# Mutating a nanobody against a YciI family protein

The target was a YciI family protein from Amycolatopsis, possibly just one domain of it.

Target sequence: MWYLTIQRWTGDRQKALSELVEDHLAWMAEQLRAGNVLLAGPSADMELGIVVFRAENQAEADELCRADPFVAAGYREFDLIAWDVHQLFGVNASRLPPRTGNSTGPGS

Starting nanobody: QVQLVESGGGSVQAGGSLRLSCAASGQTLSNLSLGWFRQAPGKEREGVAALLPAFGFEYYADSVKGRFTVSLDNAKNTVYLQMNSLKPEDTALYYCAAAGPFSFFKLDSSRFVYWGQGTQVTVSA

The predicted pose of the binder on its target:
């Protein structure tokens, strides 16, 4: 099952980064090594962390998110969405069709 | 493999400004841990600034804090060091460096894997 998590800062960002960023990066590296992460990165304004990953069930997905050192220490909270992914394309921005017009909405 | 090429060094009088550039090929820098280091003649290499782009996290040596700014241009795959209020003590060969995507070691040069050849900065009194 695929899951989408959106992580946001609720505590002192600078303190969290200064104290825990290495632990957070190690936690992410373990998930990538395990082959569970499909997509990860910040929002463009860097206010959000966004990860698409797989887990056996929602309880496991929740436990993985809570194990993030930023979350465990109370610096971040997360939303968790079980995502029934119907379409998965080979995503490379240079291989997408050129966008046309001013619309970014679905159904264009 | 990441290949790093610094530019923008030169001579400037004290109080002046310079901007160093480090263009990268082989990998997207936004996925890495980035640093600027410097070495003056007869001195040990020292850390100047570090950047973890995924979090916008910047870390500076105390000697440059408030005067230097590190940044990344994703579109150009280029990291910059803006150096303001330059002092003769800032005279050094400046290096751009990168480390793997799941590490951030602040200014510990022993942890950085990819290095440029350096660009000279000379600040006259």
């Amino acid at each position: 099952m695929w899951y989408l998590t959106i992580q946001r800062w609720t505590g002192d960002r600078q303190k969290a980064l200064s104290e825990l960023v290495e632990d957070h990066l190690a936690w992410m590296a373990e998930q990538l090594r395990a082959g569970n992460v499909l997509l990860a990165g910040p929002s463009a304004d860097m206010e959000l962390g966004i990860v698409v990953f797989r887990a056996e069930n929602q309880a496991e997905a929740d436990e993985l998110c809570r194990a993030d050192p930023f979350v465990a220490a109370g610096y971040r909270e997360f939303d968790l969405i079980a995502w029934d992914v119907h379409q998965l394309f080979g995503v490379n921005a240079s291989r997408l069709p050129p966008r046309t017009g001013n619309s970014t909405g679905p159904g264009s | 493999q990441v290949q790093l090429v610094e530019s923008g060094g030169g001579s400037v009088q004290a109080g002046g400004s310079l901007r160093l550039s480090c263009a990268a090929s082989g990998q997207t820098l936004s996925n890495l841990s980035l640093g600027w280091f410097r070495q003056a003649p007869g001195k040990e290499r020292e850390g100047v600034a570090a950047l973890l782009p995924a979090f916008g996290f910047e870390y500076y040596a105390d000697s440059v804090k408030g005067r230097f700014t590190v940044s990344l241009d994703n579109a150009k795959n280029t990291v910059y060091l803006q150096m303001n209020s330059l002092k003769p003590e800032d005279t050094a060969l400046y290096y751009c460096a990168a480390a793997g995507p799941f590490s951030f070691f602040k200014l510990d040069s022993s942890r950085f894997v990819y290095w440029g050849q350096g660009t000279q900065v000379t600040v006259s009194a």

Residues are numbered sequentially along each chain, not by an antibody scheme. All structures and changes in binding described here were computed, and none was checked by experiment.

The starting design met a largely helical patch of the target with phenylalanines from two loops. In CDR2, Phe55 nestled among the target's Trp9, Leu17, Val21, His24 and Phe70, while Phe57 lay against target Leu17. In CDR3, Phe102 covered target Met28, Ala29 and Leu32, Phe104 met target Val21, and Phe105 rested on target Glu22. This design was the first lead, and each variant was made from the current lead and compared with it.

1. K106V replaced a CDR3 lysine that only grazed target Ser18. Predicted binding was much weaker, and the variant could not be placed reliably on the target. So light a contact hardly explains the loss, though lysine's reach or charge may have mattered.

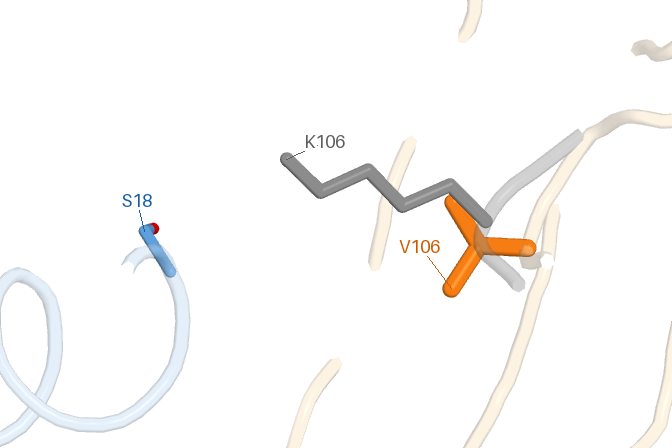
K106V overlaid on the lead's pose near target Ser18, with the old side chain gray, the new one orange and target residues blue. Each close-up shows one of several predicted models, with close polar atoms joined by dashes; the text counts only contacts that most of the models share.

2. G56A+F57I+F105Q changed a glycine at the edge of target Met46 and the rings lying on target Leu17 and Glu22. The variant was predicted to bind far more weakly. No dependable pose emerged. Losing aromatic surface in both loops is a plausible cause, but the mutations were not tested separately.

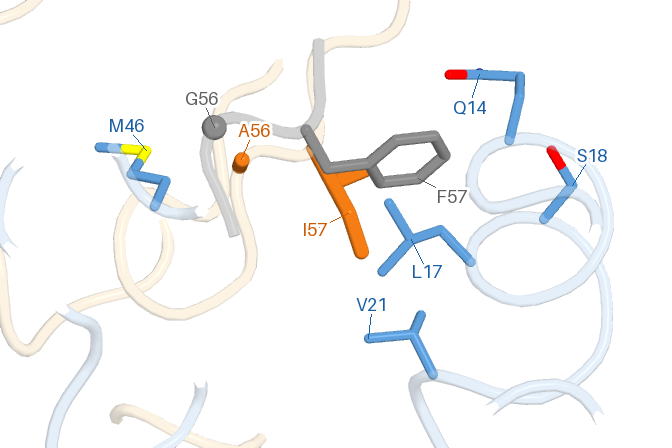
F57I and G56A overlaid on the lead's pose, with target Gln14, Leu17, Ser18, Val21 and Met46.

3. F102M+F104Y+F105N altered the CDR3 rings that ran along the target from Val21 and Glu22 to Met28, Ala29 and Leu32. Much weaker predicted binding followed, with no trustworthy placement. A flexible methionine and more polar neighbors may together have made a poorer match for this mostly greasy stretch.

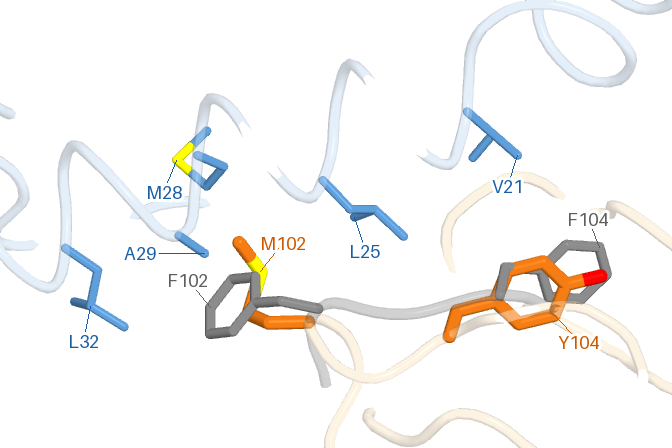
F102M and F104Y with target Val21, Leu25, Met28, Ala29 and Leu32.

4. F55R+F104L+F105Y put arginine in place of the ring among target Trp9, Leu17, Val21, His24 and Phe70, and changed the rings on target Val21 and Glu22. Computed binding weakened sharply, and the pose became uncertain. Burying a charge in a largely nonpolar pocket is usually costly, which makes the binder's Arg55 a reasonable suspect.

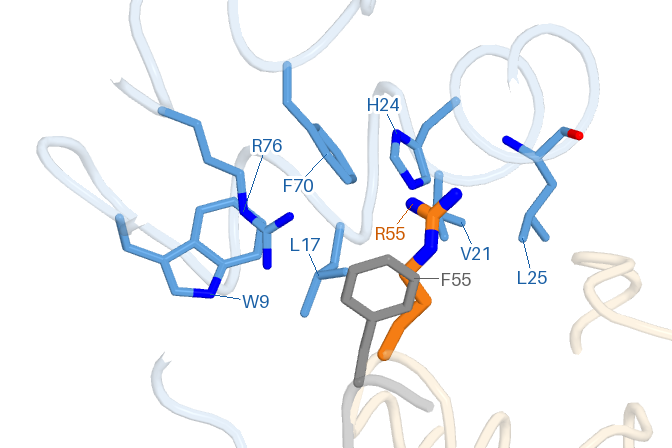
F55R overlaid on the lead's pose, among target residues including Trp9, Leu17, Val21, His24 and Phe70.

5. L52I swapped a CDR2 leucine, which brushed target Val21 and Leu25, for its isomer. Binding came out far weaker in the prediction, without a reliable pose. Isoleucine is similarly hydrophobic but branches closer to the backbone, so the loop may depend on leucine's particular shape.

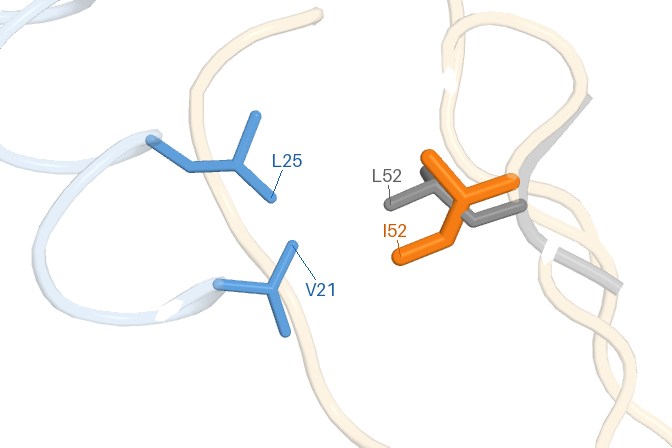
L52I beside target Val21 and Leu25.

6. L52Q+F55L+F102I changed that same leucine, the ring in the target's Trp9 pocket, and the ring over target Met28, Ala29 and Leu32. Predicted binding was much weaker than the current lead's. New contacts could not be assigned with confidence. A polar residue at binder position 52 or an underfilled pocket could each have contributed.

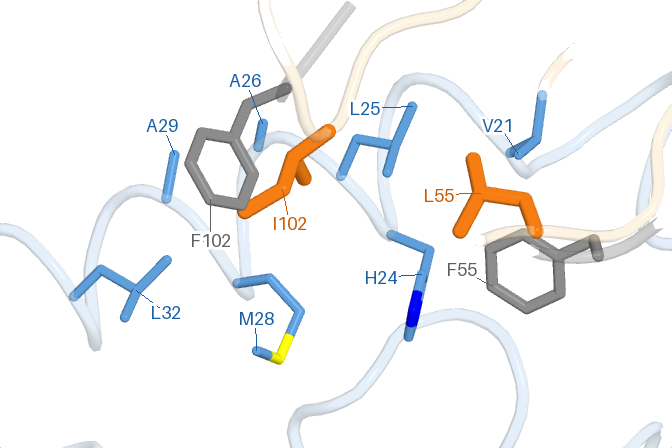
F55L and F102I overlaid on the lead's pose, with target residues including Val21, His24, Met28, Ala29 and Leu32.

7. P53G+F57H+S103D replaced a proline that skimmed target Met46, the ring on target Leu17, and a serine just touching target Leu25. The prediction was for far weaker binding, with no well-defined complex. Glycine may have loosened CDR2, while histidine and aspartate would have brought polarity close to the target's leucines.

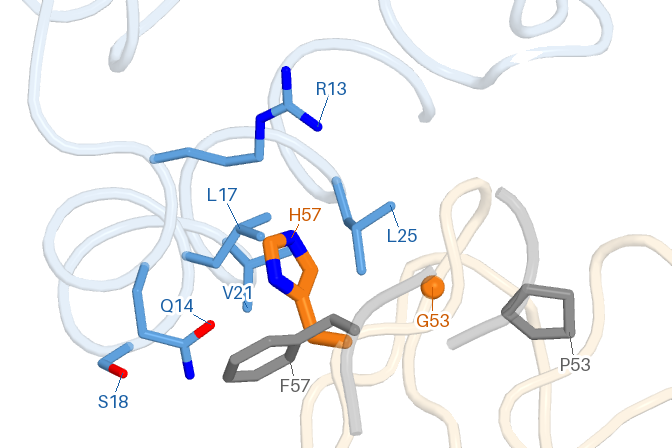
F57H and P53G overlaid on the lead's pose, with target Arg13, Gln14, Leu17, Ser18, Val21 and Leu25.

8. P53W+A54W+F55V put tryptophans at positions that lightly touched target Met46 and Pro42, and valine in place of the pocket ring. Predicted binding was weaker, and the binder's placement was unclear. Extra bulk nearby apparently did not make up for a smaller side chain at binder position 55.

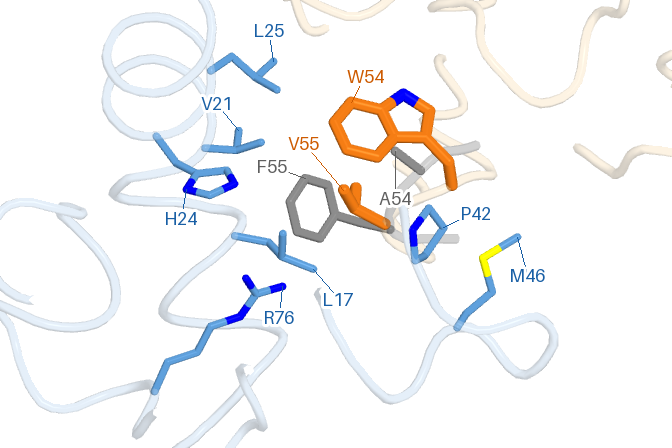
F55V and A54W with target Leu17, Val21, His24, Leu25, Pro42, Met46 and Arg76.

9. G56R+F57D+F102V introduced charges at the positions by target Met46 and Leu17, and shortened the side chain over target Met28, Ala29 and Leu32. Modelled binding fell steeply, leaving no credible pose. Aspartate is a poor partner for leucine, although any of these mutations could have been responsible.

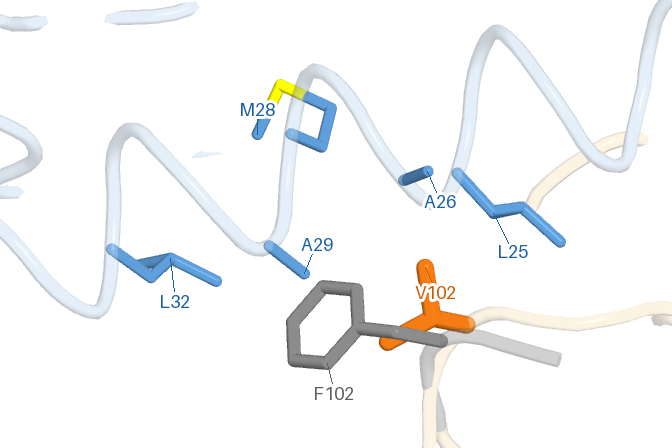
F102V overlaid on the lead's pose, with target Leu25, Ala26, Met28, Ala29 and Leu32.

10. A54V+P101R+S103T changed residues on the fringe: an alanine near target Pro42, and a proline and serine that grazed target Leu25. This variant was expected to bind much more weakly, and its position was unresolved. The interface rings were all retained, so altered loop shape is one possible explanation.

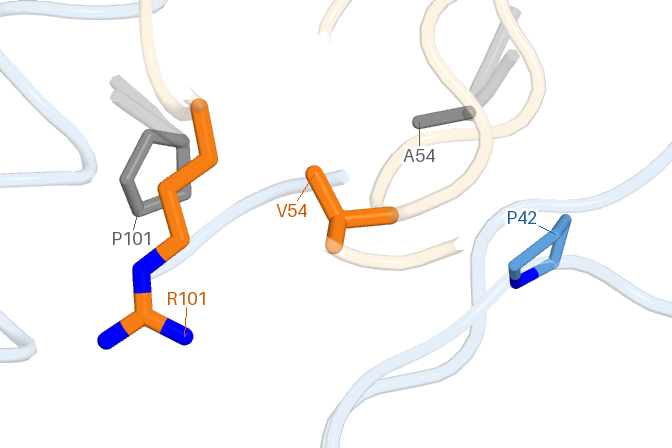
A54V and P101R with target Pro42.

11. L52W placed the largest side chain where leucine had lightly met target Val21 and Leu25. Predicted binding became far weaker, with no convincing pose. Together with L52I, this suggested that hydrophobicity alone was not enough at this position and that fit mattered.

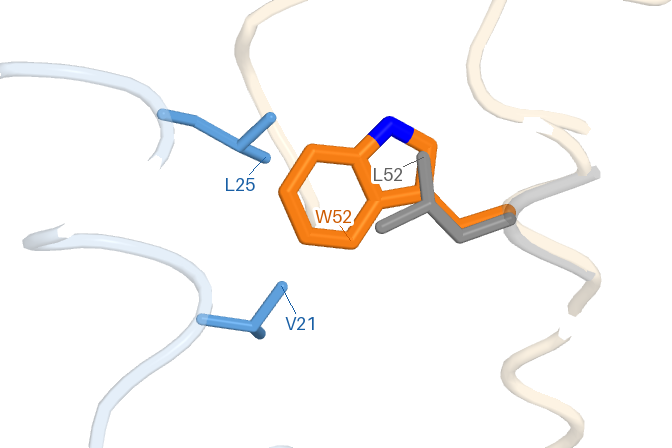
L52W overlaid on the lead's pose beside target Val21 and Leu25.

12. F104P exchanged the ring on target Val21 for proline. Predicted binding was essentially unchanged, and the mutation was not kept. Pro104 made no consistent contact with the target, but the binder's Leu52 now sat firmly against target Leu25, which may have offset the loss.

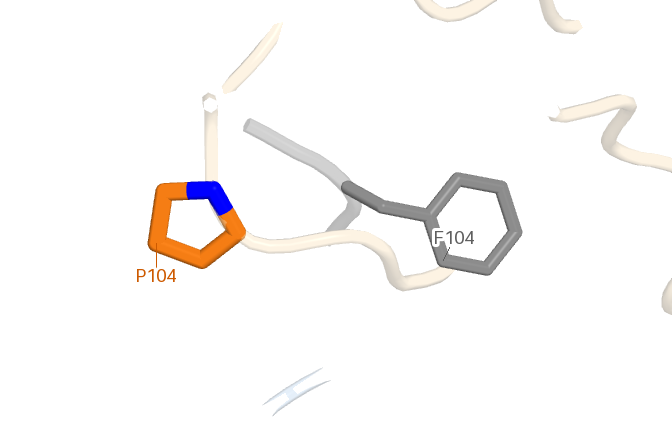
F104P with the old binder overlaid on the new pose and no target residue near enough to draw.

13. F57S reduced the ring lying on target Leu17 to a small polar side chain. Binding was predicted to be much weaker, and no reliable arrangement was found. As a lone mutation, it pointed to a need for Phe57, probably to cover nonpolar target surface that serine could not.

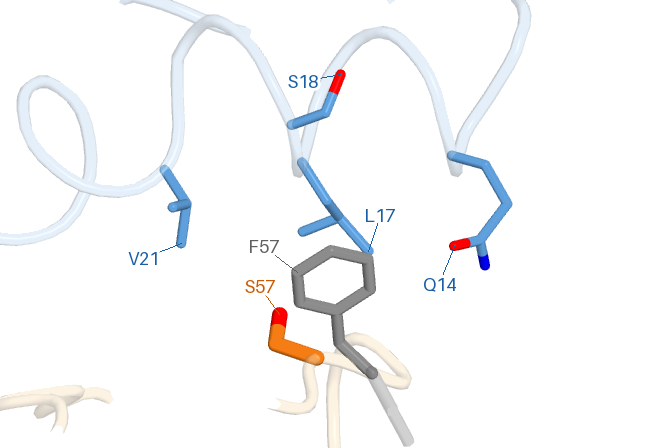
F57S with target Gln14, Leu17, Ser18 and Val21.

14. F55N+F57M+F104S removed the rings in the target's Trp9 pocket, on its Leu17 and on its Val21. The result was far weaker computed binding and an uncertain pose. Since proline had been tolerated at binder position 104, the CDR2 mutations seem the likelier causes, though serine there was not tested alone.

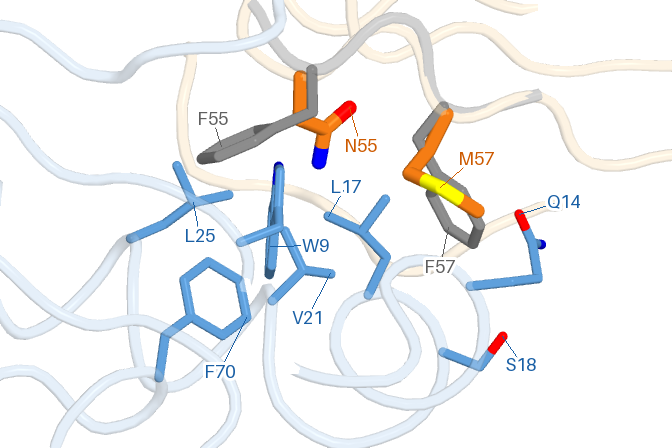
F55N and F57M overlaid on the lead's pose, with target residues including Trp9, Leu17, Val21 and Phe70.

15. K106A trimmed the lysine beside target Ser18 to a methyl side chain. Predicted binding weakened greatly, and the complex could not be modelled with confidence. Alanine and valine had fared alike, which implicated the loss of lysine more than the shape of its replacement.

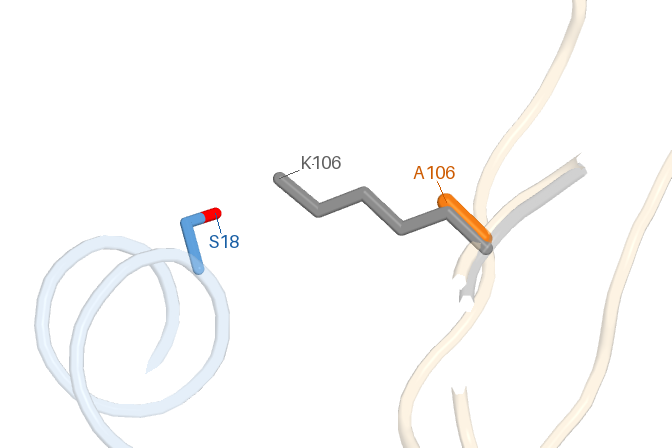
K106A overlaid on the lead's pose near target Ser18.

16. A54S+G56D+F102L added polar groups at positions grazing target Pro42 and Met46, and substituted leucine for the ring over target Met28, Ala29 and Leu32. Predicted binding was much stronger, and this variant became the current lead. Leu102 kept the ring's partners, Ser54 brushed target Pro42 and Met46, and Asp56 lightly touched target Met46. Such similar contacts do not explain the gain. Leucine may have suited the helix better, or the polar residues may have steadied CDR2, but no single mutation can take the credit.

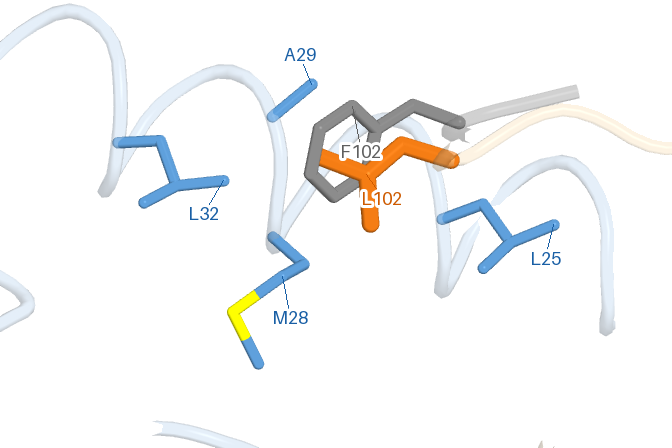
F102L with target Leu25, Met28, Ala29 and Leu32.

17. F55A cut away the new lead's ring among target Trp9, Leu17, Val21, His24 and Phe70. The variant showed far weaker predicted binding. Ala55 retained only a glancing contact with target Leu17. This isolated what the earlier combinations had suggested: filling the pocket was probably central to the interface.

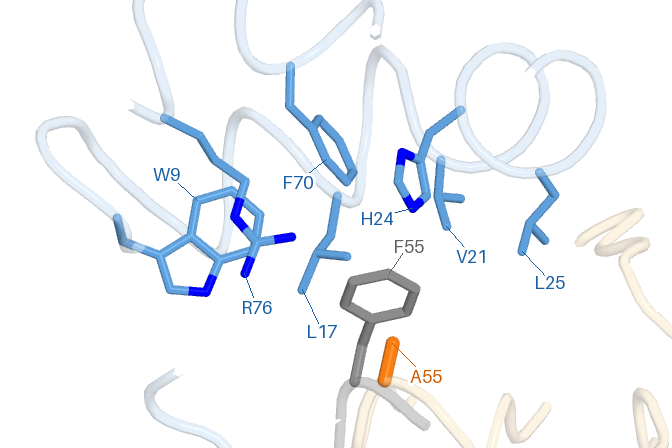
F55A with target Trp9, Leu17, Val21, His24, Leu25, Phe70 and Arg76.

18. F105G removed a ring that had originally rested on target Glu22 but had no consistent contact in the current lead. Predicted binding grew stronger, and the mutation was carried forward. Gly105 only skimmed target Glu22, but the binder's Phe104 regained its packing against target Val21, and its Lys106 formed a hydrogen bond to the backbone of target Ser18. Less bulk or more backbone freedom may have let these neighbors settle closer.

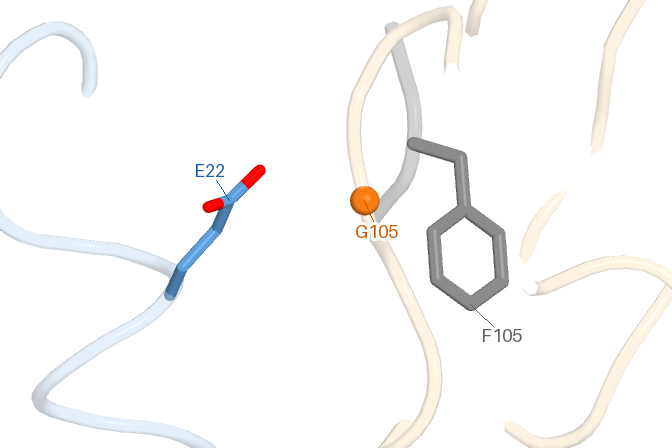
F105G beside target Glu22.

19. G105I+S109P+F112Y enlarged the glycine next to target Glu22 and changed two CDR3 residues that had no lasting target contact. Predicted binding was much weaker, so the current lead stood. Ile105 pressed against target Glu22, while Pro109 and Tyr112 still lacked steady contacts. A greasy side chain against a charged one may have been unhelpful, or the other mutations may have distorted the loop.

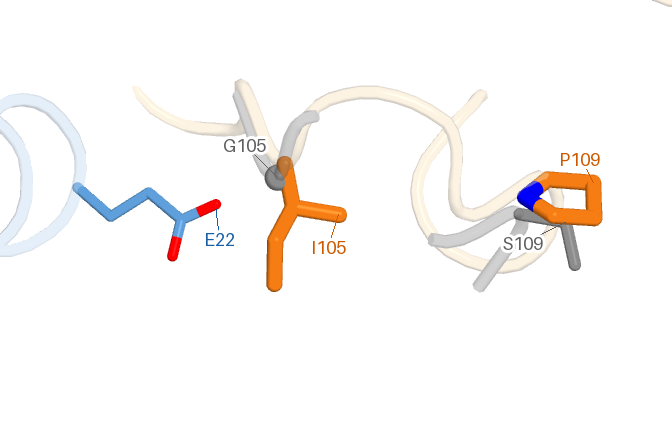
G105I and S109P with target Glu22.

The best design overall was variant 18, carrying A54S+G56D+F102L+F105G. Its predicted binding was much stronger than the starting design's, and its interface was modelled with moderate confidence.

Final nanobody: QVQLVESGGGSVQAGGSLRLSCAASGQTLSNLSLGWFRQAPGKEREGVAALLPSFDFEYYADSVKGRFTVSLDNAKNTVYLQMNSLKPEDTALYYCAAAGPLSFGKLDSSRFVYWGQGTQVTVSA

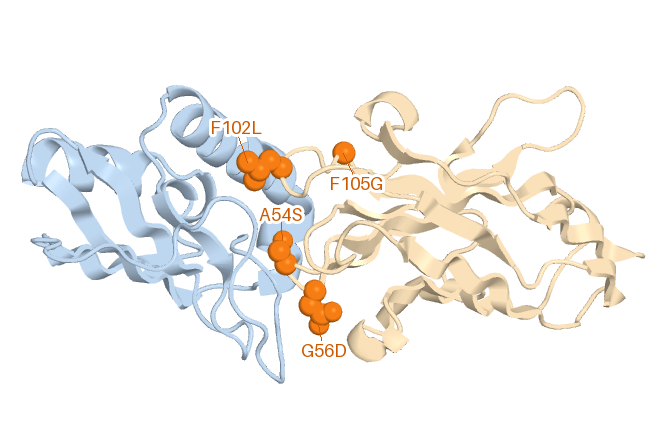
The whole final complex, with the target pale blue, the binder pale orange and side chains that differ from the start as orange spheres.

For this target, the predictions favor a hydrophobic core built on two CDR2 rings: Phe55 in the pocket of target Trp9, Leu17, Val21, His24 and Phe70, and Phe57 against target Leu17 and Ser18. In CDR3 they favor lysine at 106, hydrogen-bonded to the backbone of target Ser18, and glycine over phenylalanine at 105. Leucine at 102, lying on target Met28 and Ala29, was favored as part of a set with the binder's polar Ser54 and Asp56. Phe104 covered target Val21, although proline did about as well in the starting design.

The predictions argue against small or polar replacements for the CDR2 rings, and against trading the binder's Lys106 for a short nonpolar residue or its Leu52 for isoleucine or tryptophan. Those last two positions hardly touched the target at the start, so a light contact was no guarantee that a residue was free to change.